The target is a nickel-type superoxide dismutase maturation protease from cyanobacteria (Cyanophyceae), or possibly one domain of it. The site is a largely hydrophobic patch of strands and adjoining loops, with exposed backbone available for hydrogen bonding. The binder was a nanobody (VHH).

Target sequence: MVLWLLRQRRRFRVVGASMLPLLEPGVEVLIDPSAYRQQRPQPGDLVVADHPRQPGLLLIKWVVYVDADGCFLQGLNAMESTDSRKFGLVPWAGLVGQVVCRLP

Starting nanobody: DVQLVESGGGLVQPGGSLRLSCAASGRTSGIFYTGWFRQAPGKAREFVVAINITGNTKDAVSLEGRFTISRDNAKNTVYLQINSLRPEDTAVYYCASSTSLAVTAGTFLSAVDYWGQGTLVTVSS

A model of the two together, with the target as the first chain:
Amino acid sequence: MVLWLLRQRRRFRVVGASMLPLLEPGVEVLIDPSAYRQQRPQPGDLVVADHPRQPGLLLIKWVVYVDADGCFLQGLNAMESTDSRKFGLVPWAGLVGQVVCRLP
Amino acid sequence: DVQLVESGGGLVQPGGSLRLSCAASGRTSGIFYTGWFRQAPGKAREFVVAINITGNTKDAVSLEGRFTISRDNAKNTVYLQINSLRPEDTAVYYCASSTSLAVTAGTFLSAVDYWGQGTLVTVSS
């Protein structure tokens, strides 16, 4: 009965304006890093992922579509988002987890 | 606060169609999912379908493609198109919205933050 969710959750602080108006810069969210161990992401999921070309850079975006090689990700705020429209698919290994809620 | 106002209910014949609307007003910027529940007399409230702001949907009931959700961002309105209506579709239909960022068909009820007042759909037998 241990709440394994607390041990499986990761905090992520939103940086930048790419997810406005849904997520303001500075808001923290909880990530479920186990969300995609047994299943692929679905279109419409919010995810945190590694940038495919800049090691160490984390992105928060929504999944537009998936294919055999990975996910096509976009921000909600098109004018302030650098995403798969620029750098292409994010490979499966680059997914950190699913965004599940905001923290107070 | 968020207010949800349903419209479009009424009396229809079997095989007919209806489009329900859910107009949202107030502090809506935190809402990620909006969807529909229904409640027939004497039964529990049942999840029908939901859509998030990206257009992705969750469908709890296999209704042979008869229920379609859509949204109009400019009007801050979500629609439920119901086709091929059957007497068992008779119910009060409720609009619901959630600030949760991840839900399933099975978890949406517990995640609802705001409810509408409901609109009655009656399918004559």

Every structure and binding effect here was computed, so treat them as plausible estimates rather than measurements. Numbering is sequential along each chain and follows no antibody scheme.

In the starting design, the first baseline, CDR3's Leu101 lay among target Leu22, Leu46 and Val99 through Arg102, sharing a backbone hydrogen bond with target Val100. Its neighbour Ala102 touched target Gln98 and Val100. CDR1's Phe32 rested on target Leu22 and Leu46, and the backbones of binder Gly30 and Thr99 hydrogen-bonded to target Arg102. In CDR2, Ile53 met target Leu22 and Leu76, Thr54 met target Trp62, and Asn52 and Asn56 bonded to the target backbone at Gly44 and Pro43, respectively.

## Round 1: positions 54 and 99

Thr54→Leu/Thr99→Val was predicted to bind worse than the baseline. The leucine kept CDR2's contact with target Trp62 and added target Leu76, while the valine preserved CDR3's backbone bond to target Arg102. However, binder Leu101 lost touch with target Leu46, which may have outweighed the added packing. Neither mutation was kept.

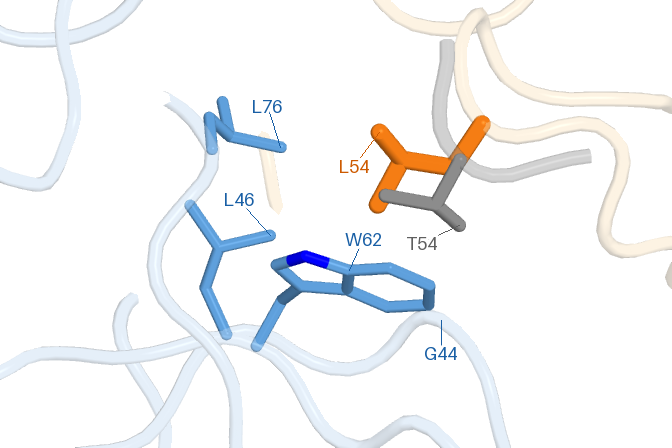
Thr54→Leu near target Trp62 and Leu76, with the old side chain in gray, the new one in orange and target residues in blue. Dashes in these pictures mark polar contacts in a single prediction; the discussion ignores those that don't recur across predictions.

## Round 2: positions 30 and 101

With Gly30→Gln/Leu101→Phe, predicted affinity increased. The phenylalanine retained all of the leucine's contacts and also reached target Leu23, suggesting that a broad ring filled this nonpolar patch more completely. In CDR1, Gln30 kept the backbone bond to target Arg102 and now packed against that residue too. Either mutation could have contributed, and both entered the baseline.

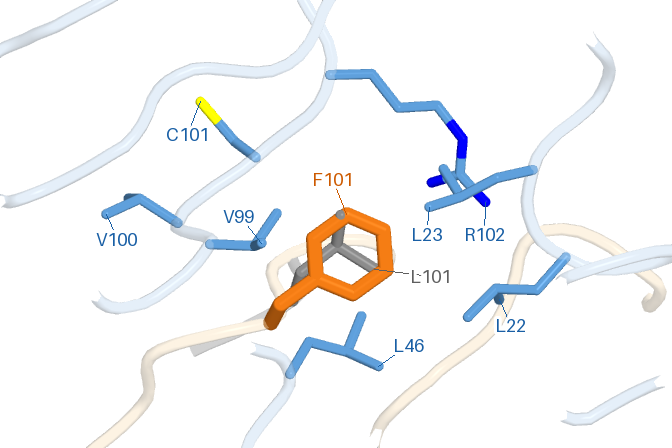
Leu101→Phe among target Leu22, Leu23, Leu46 and Val99 through Arg102.

## Round 3: positions 29 and 99

Ser29→Asn/Thr99→Pro gave a large predicted loss. Binder position 29, previously peripheral, gained a backbone bond to target Arg102, but binder positions 30 and 99 both let go of that arginine. CDR2's Asn56 also lost its bond to target Pro43. Proline restricts backbone geometry and may have distorted CDR3, though it was not tested alone.

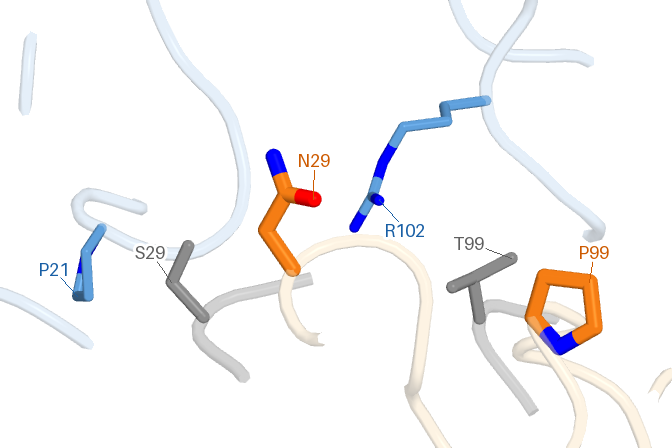
Ser29→Asn/Thr99→Pro with target Pro21 and Arg102.

## Round 4: positions 31 and 100

The Ile31→Arg/Ser100→Ala variant was expected to be a much weaker binder. In the baseline, Ile31 grazed target Leu22 and Ser100 hydrogen-bonded to the backbone of target Val100. The variant could not be placed reliably, so its contacts are unknown. A charge near a nonpolar surface and the missing hydroxyl are both possible causes.

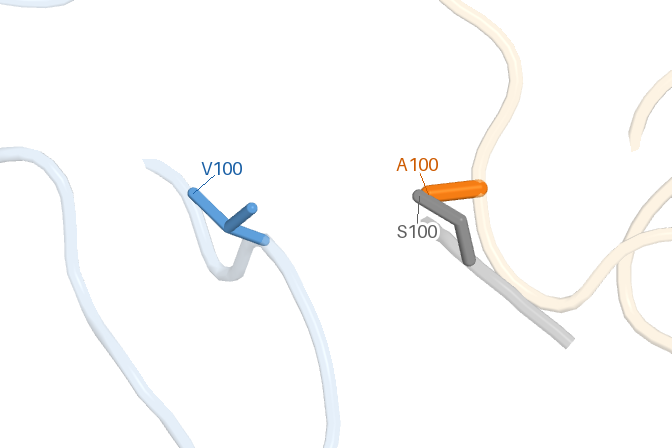
Ser100→Ala beside target Val100, with the variant laid onto the baseline's pose.

## Round 5: positions 31 and 56

Predicted affinity decreased with Ile31→Met/Asn56→Val. The methionine, like the isoleucine, only brushed target Leu22. The valine still lay against target Pro43 and Gly44 but had no amide to hydrogen-bond with their backbones, as the baseline's asparagine did. Binder Thr99 also lost its bond to target Arg102, so missing polar contacts plausibly contributed.

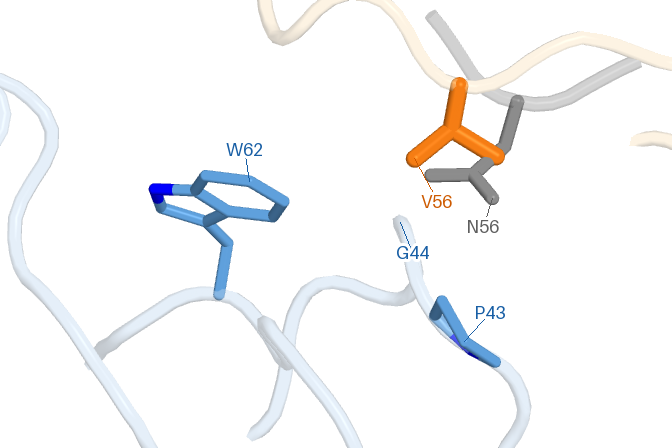
Asn56→Val near target Pro43, Gly44 and Trp62.

## Round 6: positions 30 and 101

Gln30→Trp/Phe101→Gln was predicted to bind far worse, and no trustworthy binding arrangement emerged. The phenylalanine had sat among target leucines and valines, where a polar amide would probably be poorly compensated for shedding water. The bulky tryptophan may also have upset CDR1's contact with target Arg102.

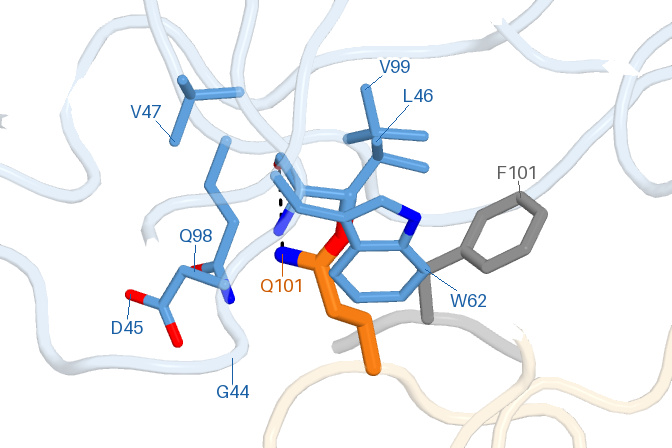
Phe101→Gln with target Gly44 through Val47, Trp62, Gln98 and Val99.

## Round 7: positions 31 and 101

Ile31→Val/Phe101→Ile brought a large predicted loss. Both positions stayed hydrophobic, yet the nanobody's placement became uncertain. A branched isoleucine may not cover the patch around target Leu22, Leu23 and Leu46 as the ring did, but shortening binder residue 31 could equally have been responsible.

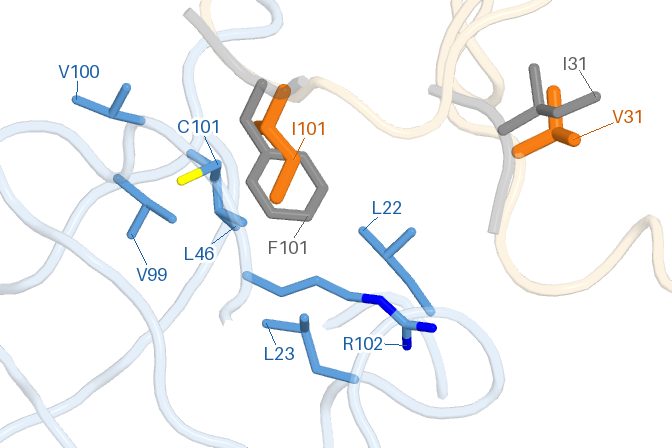
Ile31→Val/Phe101→Ile with target Leu22, Leu23, Leu46 and Val99 through Arg102.

## Round 8: positions 30 and 101

With Gln30→Leu/Phe101→His, predicted affinity decreased sharply. The modelled complex was too uncertain to assign contacts. Histidine is aromatic but smaller and more polar than phenylalanine, so it may have suited the target's leucines poorly. That effect cannot be separated from replacing the glutamine beside target Arg102.

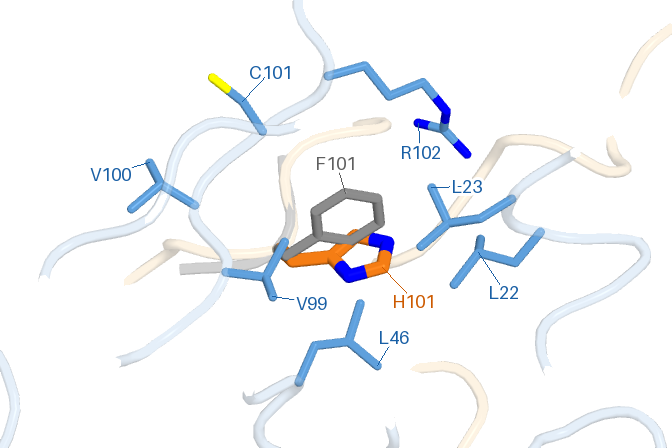
Phe101→His laid onto the baseline's pose, among target Leu22, Leu23, Leu46 and Val99 through Arg102.

## Round 9: positions 99 and 101

The Thr99→Ile/Phe101→Asn variant was expected to be a weaker binder. The asparagine kept the backbone bond with target Val100 but left the hydrophobic patch, touching target Trp62 and bonding to the target backbone at Gly44. The nanobody shifted, bringing its Phe32 and Ile53 onto target Trp62 and its Lys58 into a hydrogen bond with target Gln42.

Meanwhile, binder positions 30 and 99 lost their bonds to target Arg102, and binder Asn56 lost its bond to target Gly44. The new contacts apparently did not make up for the old ones.

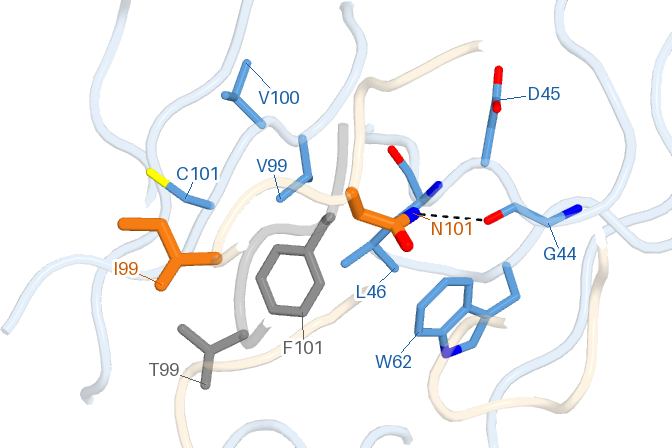
Thr99→Ile/Phe101→Asn with target Gly44 through Leu46, Trp62 and Val99 through Cys101.

## Round 10: position 31

Ile31→Ser alone produced a large predicted loss. The faint contact with target Leu22 disappeared, as did the bond from binder Thr99 to target Arg102. Those changes hardly explain so large an effect. The isoleucine may have supported the nanobody's own loops, which would also complicate the earlier paired mutations involving it.

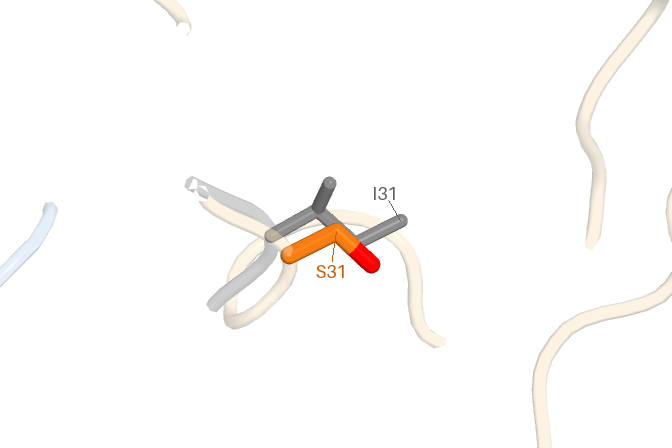
Ile31→Ser, with no target residue close enough to be drawn.

## Round 11: positions 29 and 52

Ser29→Arg/Asn52→Glu was predicted to bind much worse. The serine had skimmed target Pro21, Leu22 and Arg102, and the asparagine had bonded to the backbone of target Gly44. No dependable complex was obtained, so any explanation is tentative: the new arginine might repel target Arg102, and a charged glutamate cannot donate a hydrogen bond as asparagine can.

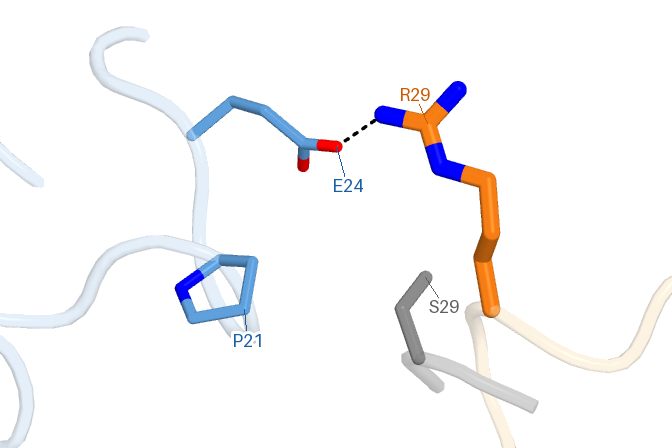
Ser29→Arg near target Pro21 and Glu24.

## Round 12: positions 52 and 101

Predicted affinity fell steeply with Asn52→Leu/Phe101→Tyr. The tyrosine kept most of the ring's contacts, except with target Arg102, and the leucine touched target Gly44 without hydrogen-bonding to it. Binder Gln30 and Asn56 lost their hydrogen bonds to the target as well. Either a hydroxyl in nonpolar surroundings or a disturbed CDR2 could have been the cause.

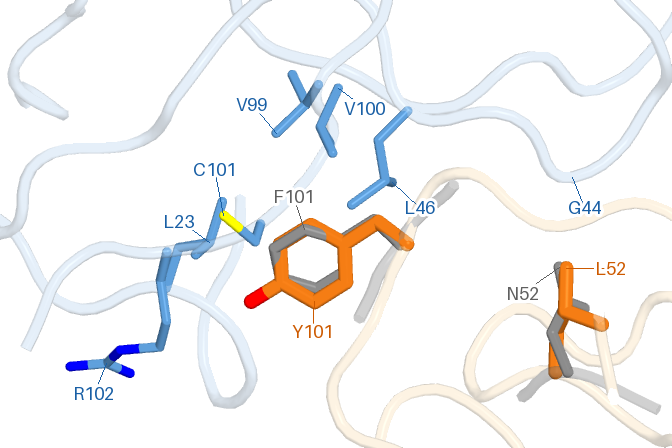
Asn52→Leu/Phe101→Tyr with target Leu23, Gly44, Leu46 and Val99 through Arg102.

## Round 13: position 54

Thr54→Met was predicted to bind better and joined the baseline. Where threonine had met only target Trp62, methionine also reached target Gly44 and Leu76. Its long, flexible side chain presumably followed this surface closely. The predicted gain came even though binder Asn52 and Asn56 lost their hydrogen bonds to the target backbone, so those bonds appeared dispensable in this setting.

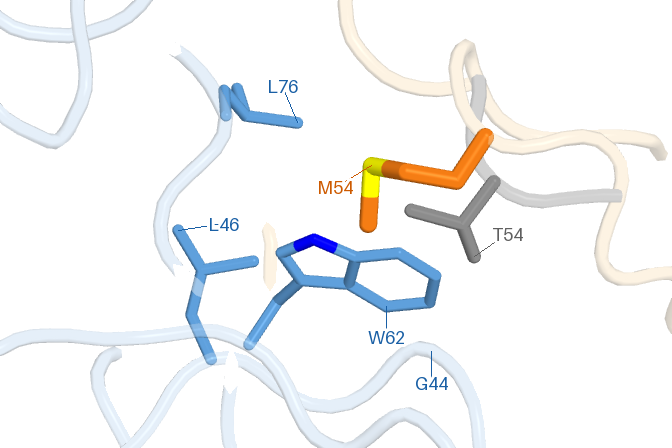
Thr54→Met with target Gly44, Leu46, Trp62 and Leu76.

## Round 14: position 32

Phe32→Trp left predicted affinity essentially unchanged and was not adopted. The larger ring kept target Leu22 and Leu46, added target Trp62 and Leu76, and bonded to the target backbone at Gly44. However, binder Ile53 came off target Leu22 and binder Met54 came off target Gly44. The tryptophan seems to have gained its contacts at its neighbours' expense.

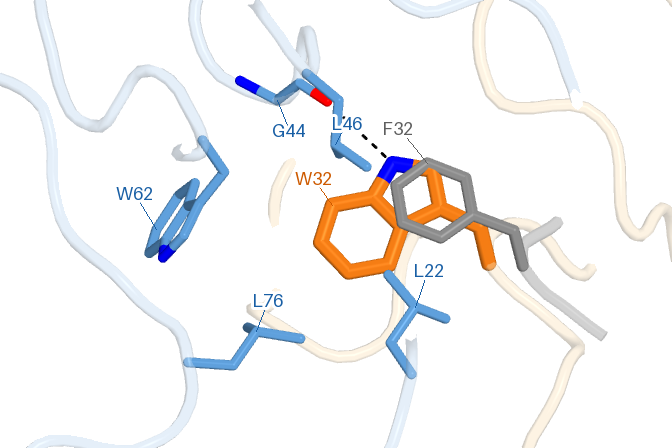
Phe32→Trp among target Leu22, Gly44, Leu46, Trp62 and Leu76.

## Round 15: position 54

Met54→Leu resulted in a predicted loss. Leucine held on to target Trp62 but not Gly44 or Leu76, and binder Ile53 no longer met target Leu22. Since both side chains are hydrophobic and similar in size, methionine's unbranched reach probably made the difference.

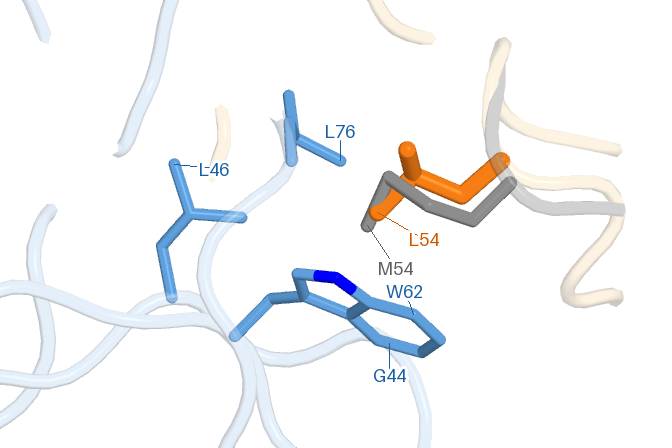
Met54→Leu with target Gly44, Leu46, Trp62 and Leu76.

## Round 16: positions 100 and 111

The Ser100→Thr/Ala111→Lys variant was expected to be a stronger binder and became the baseline. The threonine gave up the serine's hydrogen bond to target Val100, but binder Ala102 gained a backbone-to-backbone bond with that residue. The bond from binder Thr99 to target Arg102, seen in earlier designs, also returned. Binder position 111 made no lasting target contact before or after. CDR3 may have settled more closely along the target strand, although neither mutation can be credited alone.

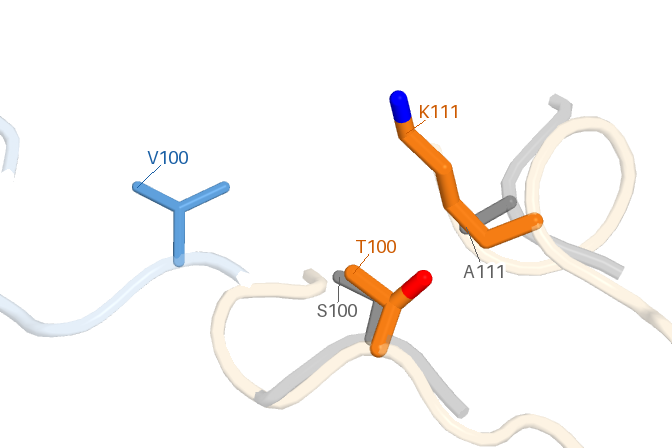
Ser100→Thr/Ala111→Lys with target Val100.

## Round 17: positions 32 and 101

Phe32→Gly/Phe101→Ile caused a large predicted loss, with no convincing placement on the target. Both rings had covered target Leu22 and Leu46, so replacing them together probably stripped away much of the interface's hydrophobic centre. Glycine may also have loosened CDR1.

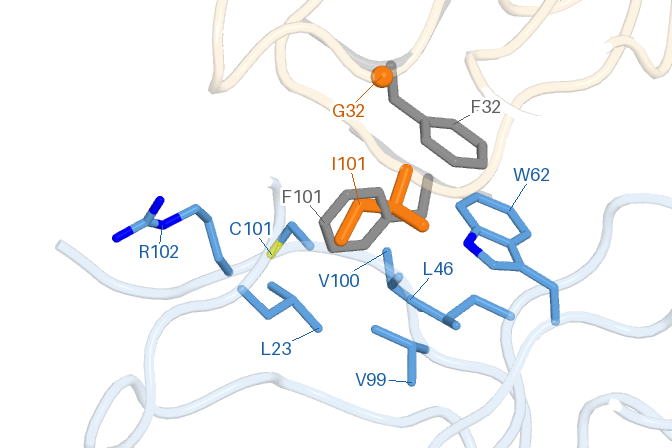
Phe32→Gly/Phe101→Ile with target Leu23, Leu46, Trp62 and Val99 through Arg102.

## Round 18: position 32

With Phe32→Val, predicted affinity decreased. The ring's packing against target Leu22 and Leu46 gave way to glancing contacts with target Leu22, Trp62 and Arg102. Binder Ile53 and Phe101 picked up target Trp62, and Ile53 also reached target Leu76, but binder Met54 lost target Gly44 and Leu76. Valine was probably too short to stand in for the ring.

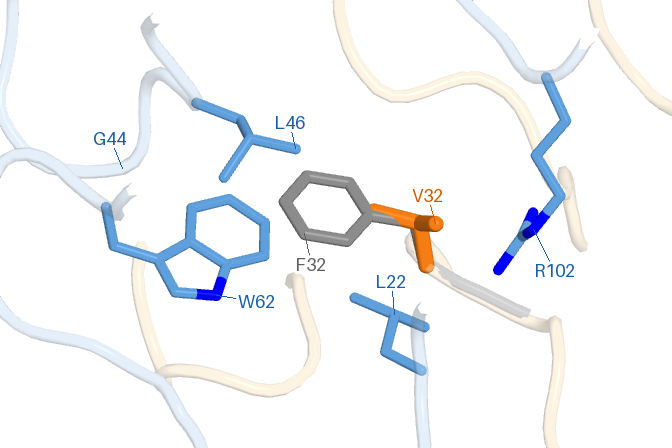
Phe32→Val among target Leu22, Gly44, Leu46, Trp62 and Arg102.

## What the predictions favor

The best design came from round 16 and carried Gly30→Gln/Thr54→Met/Ser100→Thr/Leu101→Phe/Ala111→Lys. It was predicted to bind far better than the starting nanobody, with a confidently modelled interface.

Final nanobody: DVQLVESGGGLVQPGGSLRLSCAASGRTSQIFYTGWFRQAPGKAREFVVAINIMGNTKDAVSLEGRFTISRDNAKNTVYLQINSLRPEDTAVYYCASSTTFAVTAGTFLSKVDYWGQGTLVTVSS

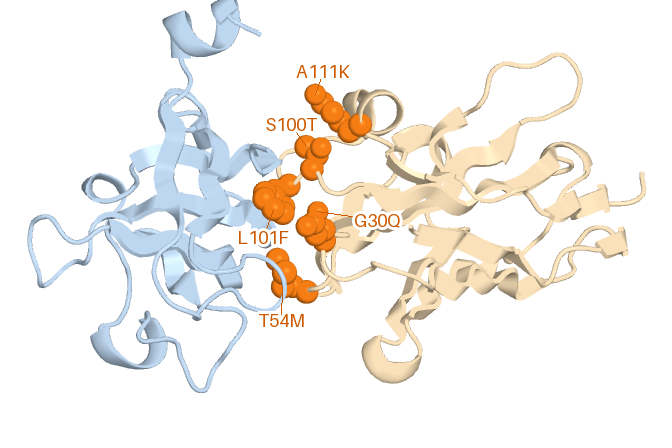
The whole final complex, with the target in pale blue, the binder in pale orange and side chains that differ from the start as orange spheres.

The predictions favor a hydrophobic centre built from all three CDRs. Binder position 101 did best as phenylalanine, covering target Leu22, Leu23, Leu46 and the Val99 to Arg102 strand. Binder position 32 suited an aromatic ring over target Leu22 and Leu46, with tryptophan offering no advantage over phenylalanine. At binder position 54, flexible methionine was preferred to threonine or leucine for spanning target Gly44, Trp62 and Leu76.

Around that centre, they favor backbone hydrogen bonds from binder Phe101 and Ala102 to target Val100, and from binder Gln30 and Thr99 to target Arg102. Binder Thr100 and Lys111 are supported only as a pair, and binder Ile31 is worth keeping despite its minimal target contact.

The clearest things to avoid in the binder are serine at 31, a small side chain at 32 and leucine at 54. The predictions also disfavor polar residues or isoleucine at 101 and replacements of Ser29, Asn52, Asn56 or Thr99, though that evidence came entirely from paired mutations.